The starting design is a 120-residue nanobody set against bacterial thiamine-phosphate synthase. Every structure and outcome described here is a computational prediction, not a measurement.

Target: MNQATKIDMQGLYLVLTDPVTGYARCAEAAVACGVTWLQVRMKRARRDEIVAVGRTLRTITRGTVTRLVINDDVGIAREVDADGVHLGQGDMPLDEARRLWPAAGKVFGLSTHSRAQAARAVGCAPDYIGVGPVFATPTKAIPDPVLGLEEAGAIIRASHVPTVAIGGIGPENLADVRRHGATAFAVVRAVNQAADPEAAIRSLQAVWQAAGVIQPPPSTSSPS

Starting nanobody: QVQLVESGGGLVQAGGSLRLSCAASGSTSNIDFMGWYRQAPGKQREVVATSVIGFPPSYADSVKGRFTISRDNDKNTVDLQMNNLKPEDTADYYCRALKPEGFYDESSYWGQGTQVTVSS

A model of the two together, with the target as the first chain:
Amino acid sequence: MNQATKIDMQGLYLVLTDPVTGYARCAEAAVACGVTWLQVRMKRARRDEIVAVGRTLRTITRGTVTRLVINDDVGIAREVDADGVHLGQGDMPLDEARRLWPAAGKVFGLSTHSRAQAARAVGCAPDYIGVGPVFATPTKAIPDPVLGLEEAGAIIRASHVPTVAIGGIGPENLADVRRHGATAFAVVRAVNQAADPEAAIRSLQAVWQAAGVIQPPPSTSSPS
Amino acid sequence: QVQLVESGGGLVQAGGSLRLSCAASGSTSNIDFMGWYRQAPGKQREVVATSVIGFPPSYADSVKGRFTISRDNDKNTVDLQMNNLKPEDTADYYCRALKPEGFYDESSYWGQGTQVTVSS
């Protein structure tokens, strides 16, 4: 199946990886704040742990606007009845993942890290693509290349597939991400490392909303 | 490797105050998260307050307005000022530090804990 379903990819896409308040508390905060996209990303966990978290989050998100996405593993996404799966460049090819999970209405996302990858992704008909990393990350054993804000913006503005900007995004740089054409943005640390995830989410949403409004003169306030 | 040493715990009357301190040593460059957790008897460990470079401090609802986290990056210390203490604040308090390893991954380090007992 090579058909892409048009989806509404706007606003905050929350990625959970070892959040300090736990997955359930962050999912409840996401639901309370009307976050539409929630990904579980547990790269180092055993399969049974990921399934258990996924089932808990499915219970929390069912019947709400918040869609549940599982990272990397279409089998787990199917087992917990998630709304979608997100795949990286080294994961199962997207067409194979669709064959393993042929149910209607499921969402398949794909990470892209360059113009070349973004261009090739069109041929796979993903439901959305991640575009990043937009900003530099902290120290790492193998340096990741950074797209940068200009290049990420160019990819986003040219994309015929819904996009989500990702990588190093937080309150200080989010307004610039929106001004470069992003309609959706993903965060990890900004919420995962907060003792009050609801307040963290609402702060990001406020910055995002303010960046989308033309402020009349003589405003000296910046979005925050 | 990072080593964390907590101090400042003890016995205090309800309504009183304590200041906890956590000192980091070893390979402390690039620590961007430092936080305080607590574990009451028979309960799960929970986050109390967090300090992340570039973000405002964040607090659990149960301690907002009573606890203040502060951080000295030059000394690699993080403190927790605990005011208006209640018996339900009785717990072992742990310091945690995270070092980034990428966009998603962290190395995690824990102290050995310091006990706080709040009598009524």

Numbering runs sequentially along each chain, without an antibody scheme. CDR3 places F103 and Y104 against target loops and the strand residue R41. CDR2 lies along target residues 189 to 196, while F33 in CDR1 and framework V47 cover target V20. Binder D32, K64, R96 and D105 form salt bridges with target R189, D196, D18 and R41, respectively.

## Positions 50 and 55

The first candidate changes T to Q at position 50 and F to M at position 55, and predicted binding is much weaker. In CDR2, T50 hydrogen-bonds to the backbone of target Q193, and F55 rests on target P171, R189 and A190. Glutamine may be too long for that bond, but the candidate cannot be placed reliably.

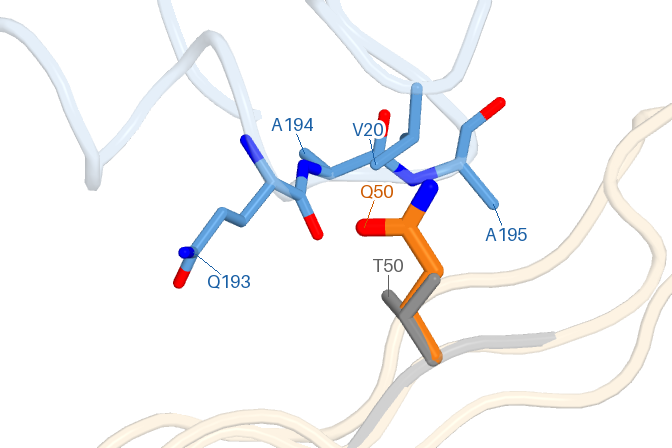
T to Q at position 50, laid onto the earlier pose, with the old side chain gray, the new one orange and target V20, Q193, A194 and A195 blue. These views use one predicted model apiece and draw its polar contacts as dashes; some don't hold up in repeat predictions, and the text doesn't count them.

## Positions 58 and 101

With S to M at position 58 and E to Y at position 101, the candidate ranks far worse than the start. S58 in CDR2 hydrogen-bonds to the backbone of target A195 and D196, whereas E101 in CDR3 only grazes target T139. No dependable pose emerges, although losing the serine hydroxyl is a plausible cause.

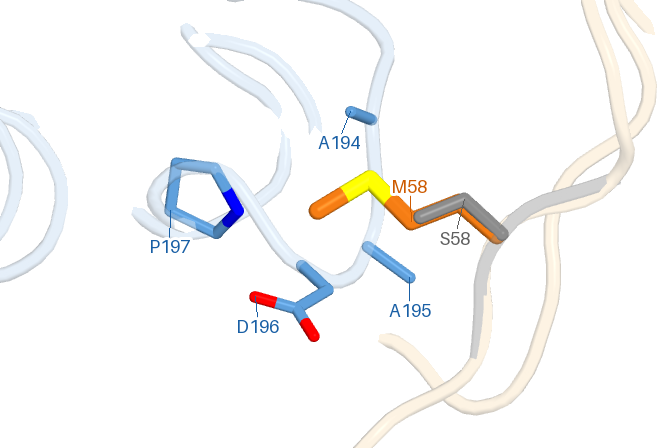
S to M at position 58, overlaid on the earlier pose beside target A194 to P197.

## Positions 96 and 100

Substituting R to Y at position 96 and P to M at position 100 has a strongly negative predicted effect. CDR3 gives up the charge that pairs with target D18 and the rigid ring that meets target P138. Either could matter, and the new pose is too uncertain to say which.

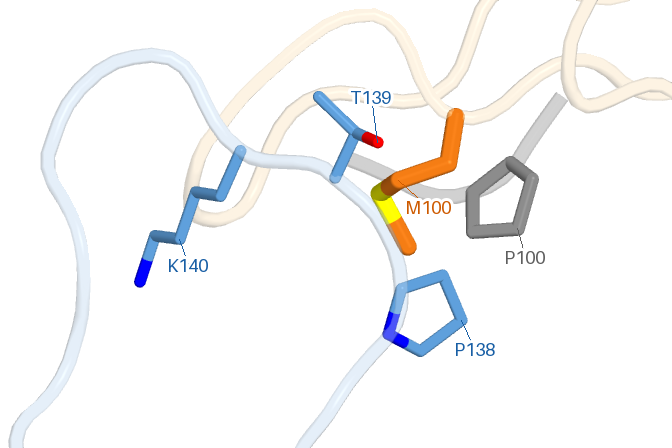
P to M at position 100, overlaid on the earlier pose near target P138, T139 and K140.

## Positions 102 and 105

G to D at position 102 and D to E at position 105 give a better predicted binder. D105 pairs only with target R41, but glutamate, one methylene longer, also reaches target R44. Position 102 stays marginal, and neighbouring F103 gains contact with target A136. The extra reach may explain the gain, though it is not tested alone. Both substitutions carry forward.

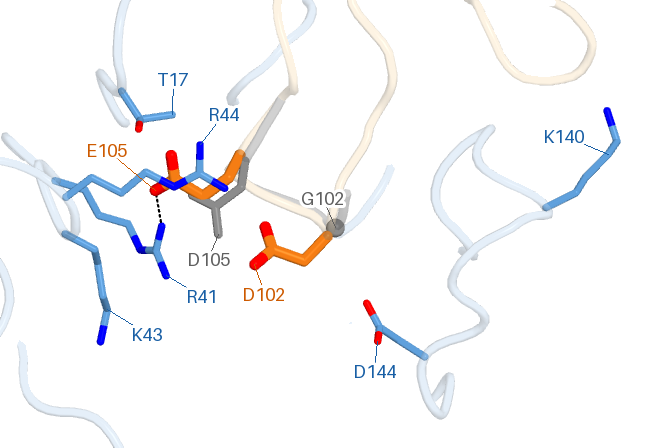
D to E at position 105 and G to D at position 102, with target R41, K43, R44 and K140.

## Positions 33 and 104

Changing F to R at position 33 and Y to S at position 104 makes predicted binding far weaker than for the best design so far. F33 lies against target V20 and Q193, and Y104 against target R41, I166 and V188. Removing both rings probably costs considerable packing, and the candidate finds no convincing position.

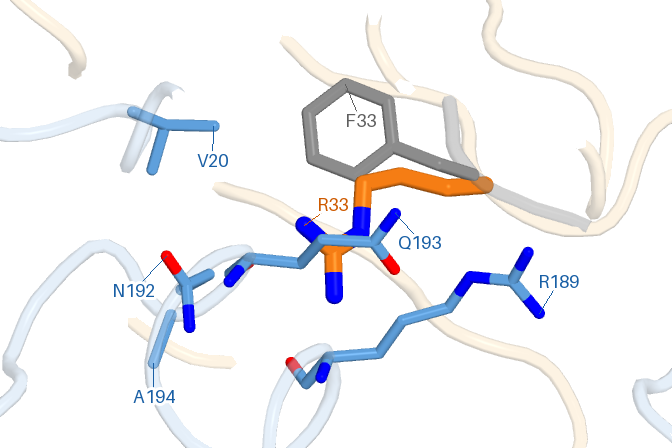
F to R at position 33, laid onto the earlier pose near target V20, R189 and Q193.

## Positions 103 and 104

A candidate with F to Y at position 103 and Y to F at position 104 underperforms in silico. F104 keeps the tyrosine's contacts and adds target V15, and binder V52 meets target Q193, but Y103 loses target P133 and A136. This suggests that a hydroxyl fits poorly at 103, without ruling out a cost at 104.

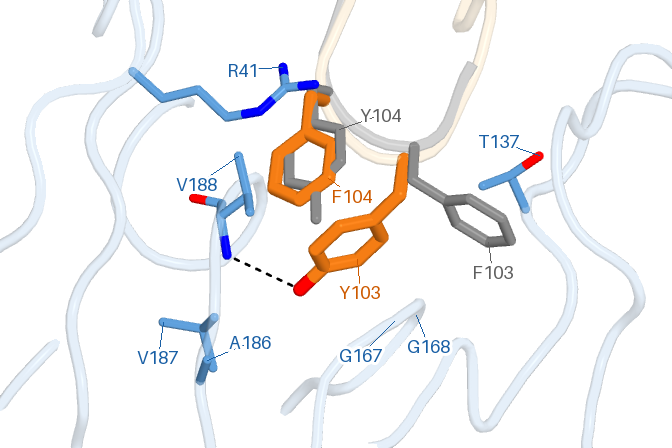
F to Y at position 103 and Y to F at position 104, among target R41, T137, G167 and V188.

## Positions 33 and 59

F to Y at position 33 with Y to W at position 59 ranks far worse. The added hydroxyl may be unwelcome beside nonpolar target V20, or tryptophan may be too bulky where Y59 skims target A195 and D196. Without a trustworthy pose, both remain guesses.

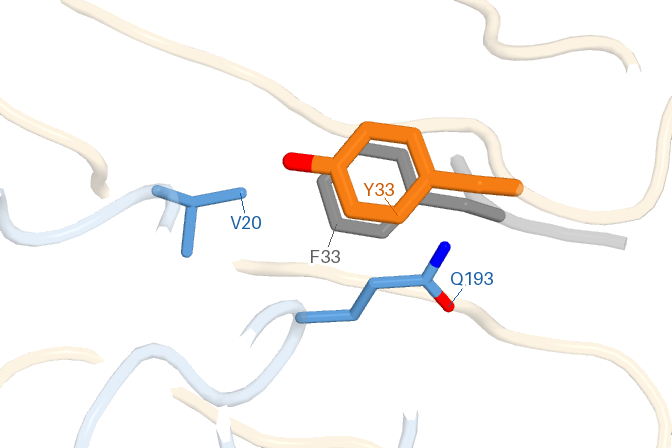
F to Y at position 33, beside target V20 and Q193.

## Positions 50 and 104

The predicted effect of T to I at position 50 and Y to P at position 104 is strongly negative. Isoleucine cannot make threonine's hydrogen bond to target Q193. Proline removes the ring lying on target R41, I166 and V188 and may distort CDR3. The resulting placement is unreliable.

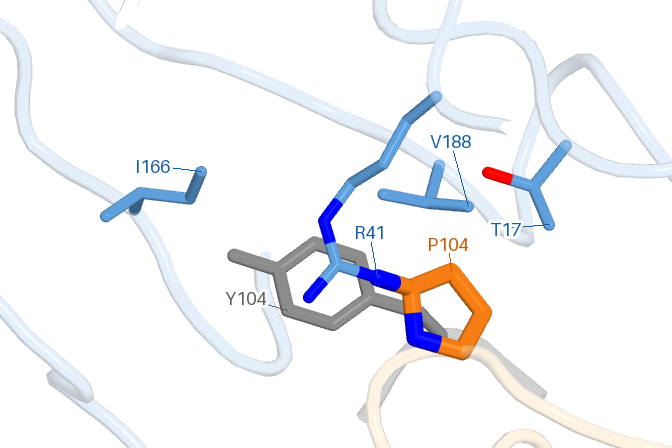
Y to P at position 104, with target T17, R41, I166 and V188.

## Positions 30 and 106

With N to G at position 30 and E to Y at position 106, predicted binding is much stronger. E106 hydrogen-bonds to target Q193, whereas Y106 lies against target D18 and hydrogen-bonds to its side chain and backbone. In CDR1, G30 gives up only glancing contacts, and in CDR3, F103 loses target A136. Tyrosine seems the likelier contributor, though glycine could help by freeing its loop. Both substitutions are kept.

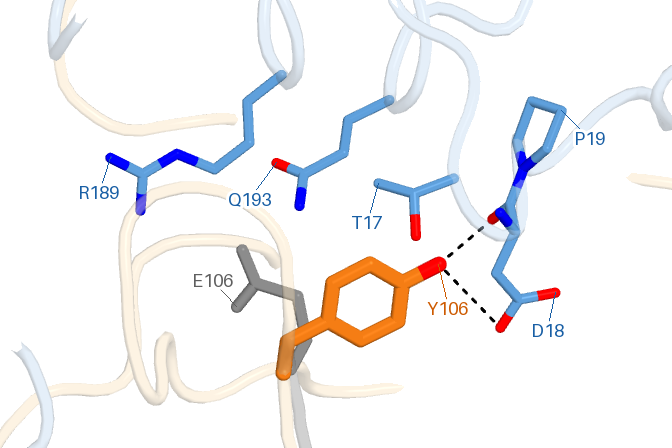
E to Y at position 106, with target D18, P19, R189 and Q193.

## Positions 54 and 101

G to Q at position 54 and E to D at position 101 yield a much poorer predicted binder. E101 by now forms a salt bridge with target R44, which D101 preserves, and Q54 only brushes the target. Binder F103 loses target G167, while binder V52 and I53 gain contacts. These changes do not readily explain so large a drop.

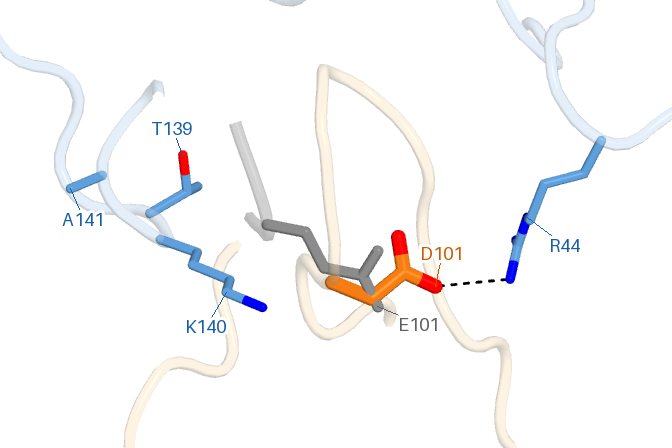
E to D at position 101, near target R44, T139, K140 and A141.

## Positions 54 and 55

Combining G to K at position 54 with F to L at position 55 outperforms the best design so far in silico. K54 settles against target E172, a suitable charge match although no salt bridge appears, and L55 retains target P171, R189 and A190. Binder V52 meets target Q193, and the I53 backbone hydrogen-bonds to target R189. Those additions also appear in the previous candidate, so they are unlikely to be the whole explanation. Both substitutions carry forward.

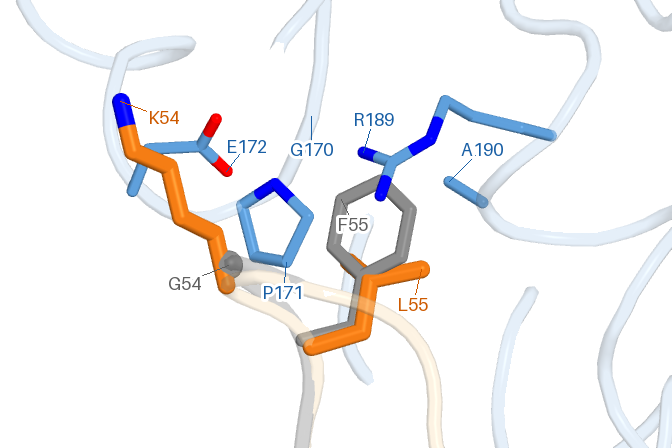
G to K at position 54 and F to L at position 55, with target P171, E172, R189 and A190.

## Positions 30 and 59

After G to D at position 30 and Y to F at position 59, predicted binding is essentially unchanged. D30 makes a backbone hydrogen bond to target T139, F59 remains peripheral, and Y106 loses the contact it now has with target Q193. These edge positions seem to tolerate this pair, but it is not kept.

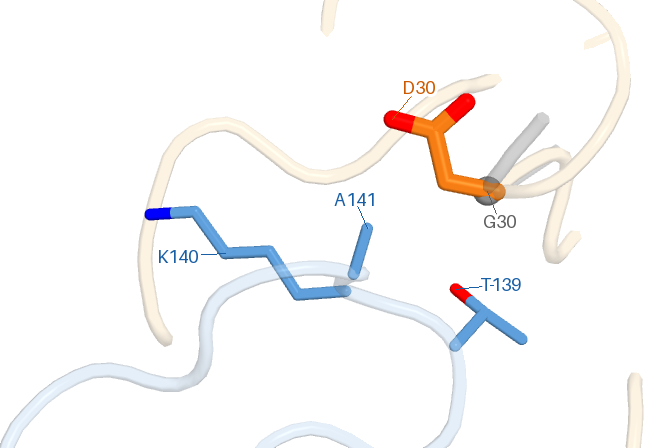
G to D at position 30, beside target T139, K140 and A141.

## Positions 55 and 106

L to S at position 55 together with Y to E at position 106 ranks far worse. Serine abandons target P171, R189 and A190, and binder I53 loses its backbone hydrogen bond. E106 gains a salt bridge to target R189 and a hydrogen bond to target Q193, apparently too little to replace the lost nonpolar packing.

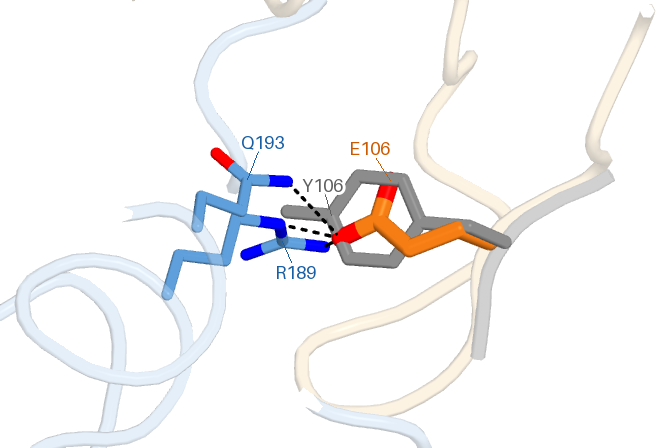
Y to E at position 106, with target R189 and Q193.

## Positions 32 and 101

For D to N at position 32 and E to Q at position 101, predicted binding is far weaker. Each amide keeps roughly the acid's shape but drops its charge. N32 loses the salt bridge to target R189, Q101 holds target R44 by only a hydrogen bond, and binder Y106 slips off target Q193. At least one of these charges probably matters.

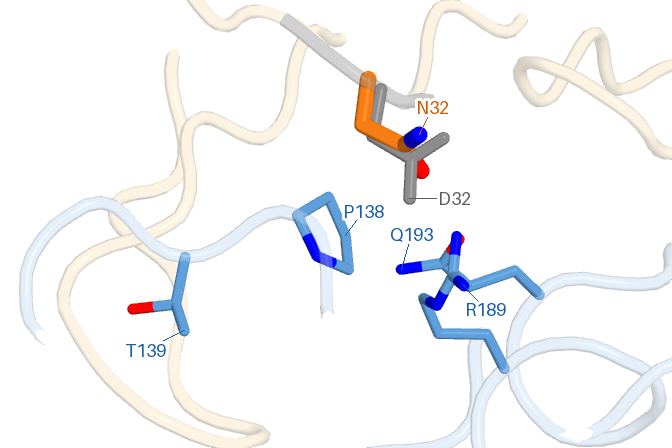
D to N at position 32, near target P138, T139, R189 and Q193.

## Positions 50 and 106

A candidate carrying T to Y at position 50 and Y to H at position 106 underperforms badly in silico. A large ring may not fit where T50 tucks against target Q193 and A195, and histidine offers target Q193 a smaller, more polar ring than Y106 does. The pose is too doubtful to confirm either idea.

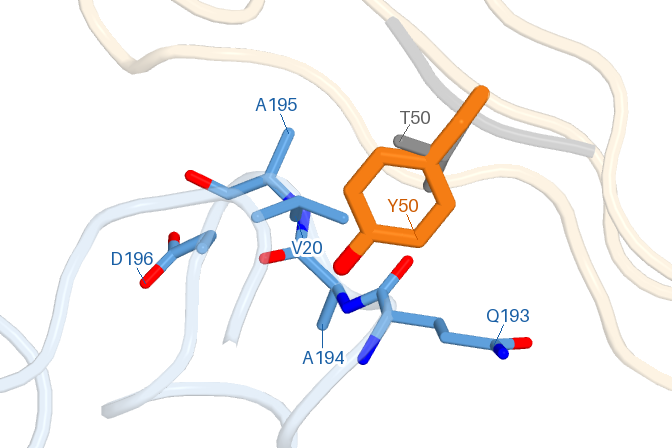
T to Y at position 50, laid onto the earlier pose beside target V20 and Q193 to D196.

## What the predictions favor

The best design overall: QVQLVESGGGLVQAGGSLRLSCAASGSTSGIDFMGWYRQAPGKQREVVATSVIKLPPSYADSVKGRFTISRDNDKNTVDLQMNNLKPEDTADYYCRALKPEDFYEYSSYWGQGTQVTVSS

It ranks far better than the start and has a confidently predicted interface. Its new residues are G30, K54, L55, D102, E105 and Y106, all introduced in pairs, so their separate contributions are unknown.

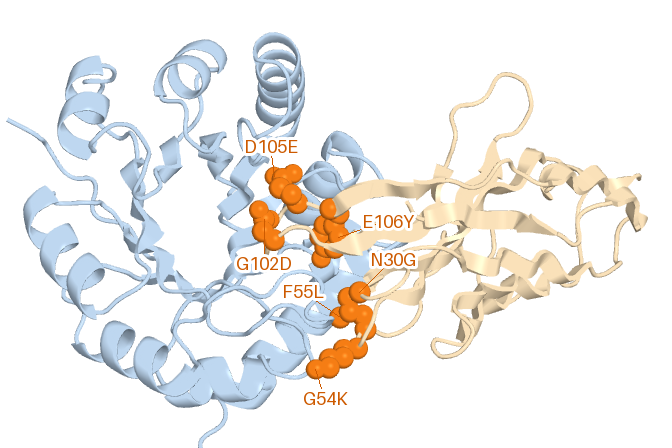
The final complex, with the target pale blue, the binder pale orange and side chains that differ from the start as orange spheres.

The predictions favor acids facing the target's arginines: binder D32 at target R189, and binder E101 and E105 near target R44. Basic binder residues R96 and K64 pair with target D18 and D196, and K54 lies beside target E172.

They also favor aromatic packing, with phenylalanine at binder positions 33 and 103 and tyrosine at 104 and 106, plus a hydrophobic residue such as leucine at 55. Exact partners are less certain: in the final model Y106 rests on target Q193 without its earlier bonds to target D18, and E105 touches target R44 without a salt bridge.

Small hydroxyl side chains at binder positions 50 and 58 suit the target backbone from Q193 to D196. The changes to avoid, judging from paired substitutions, are enlarging these residues, neutralizing the acids at 32 and 101, making 55 small and polar, and stripping the rings from 33, 104 or 106.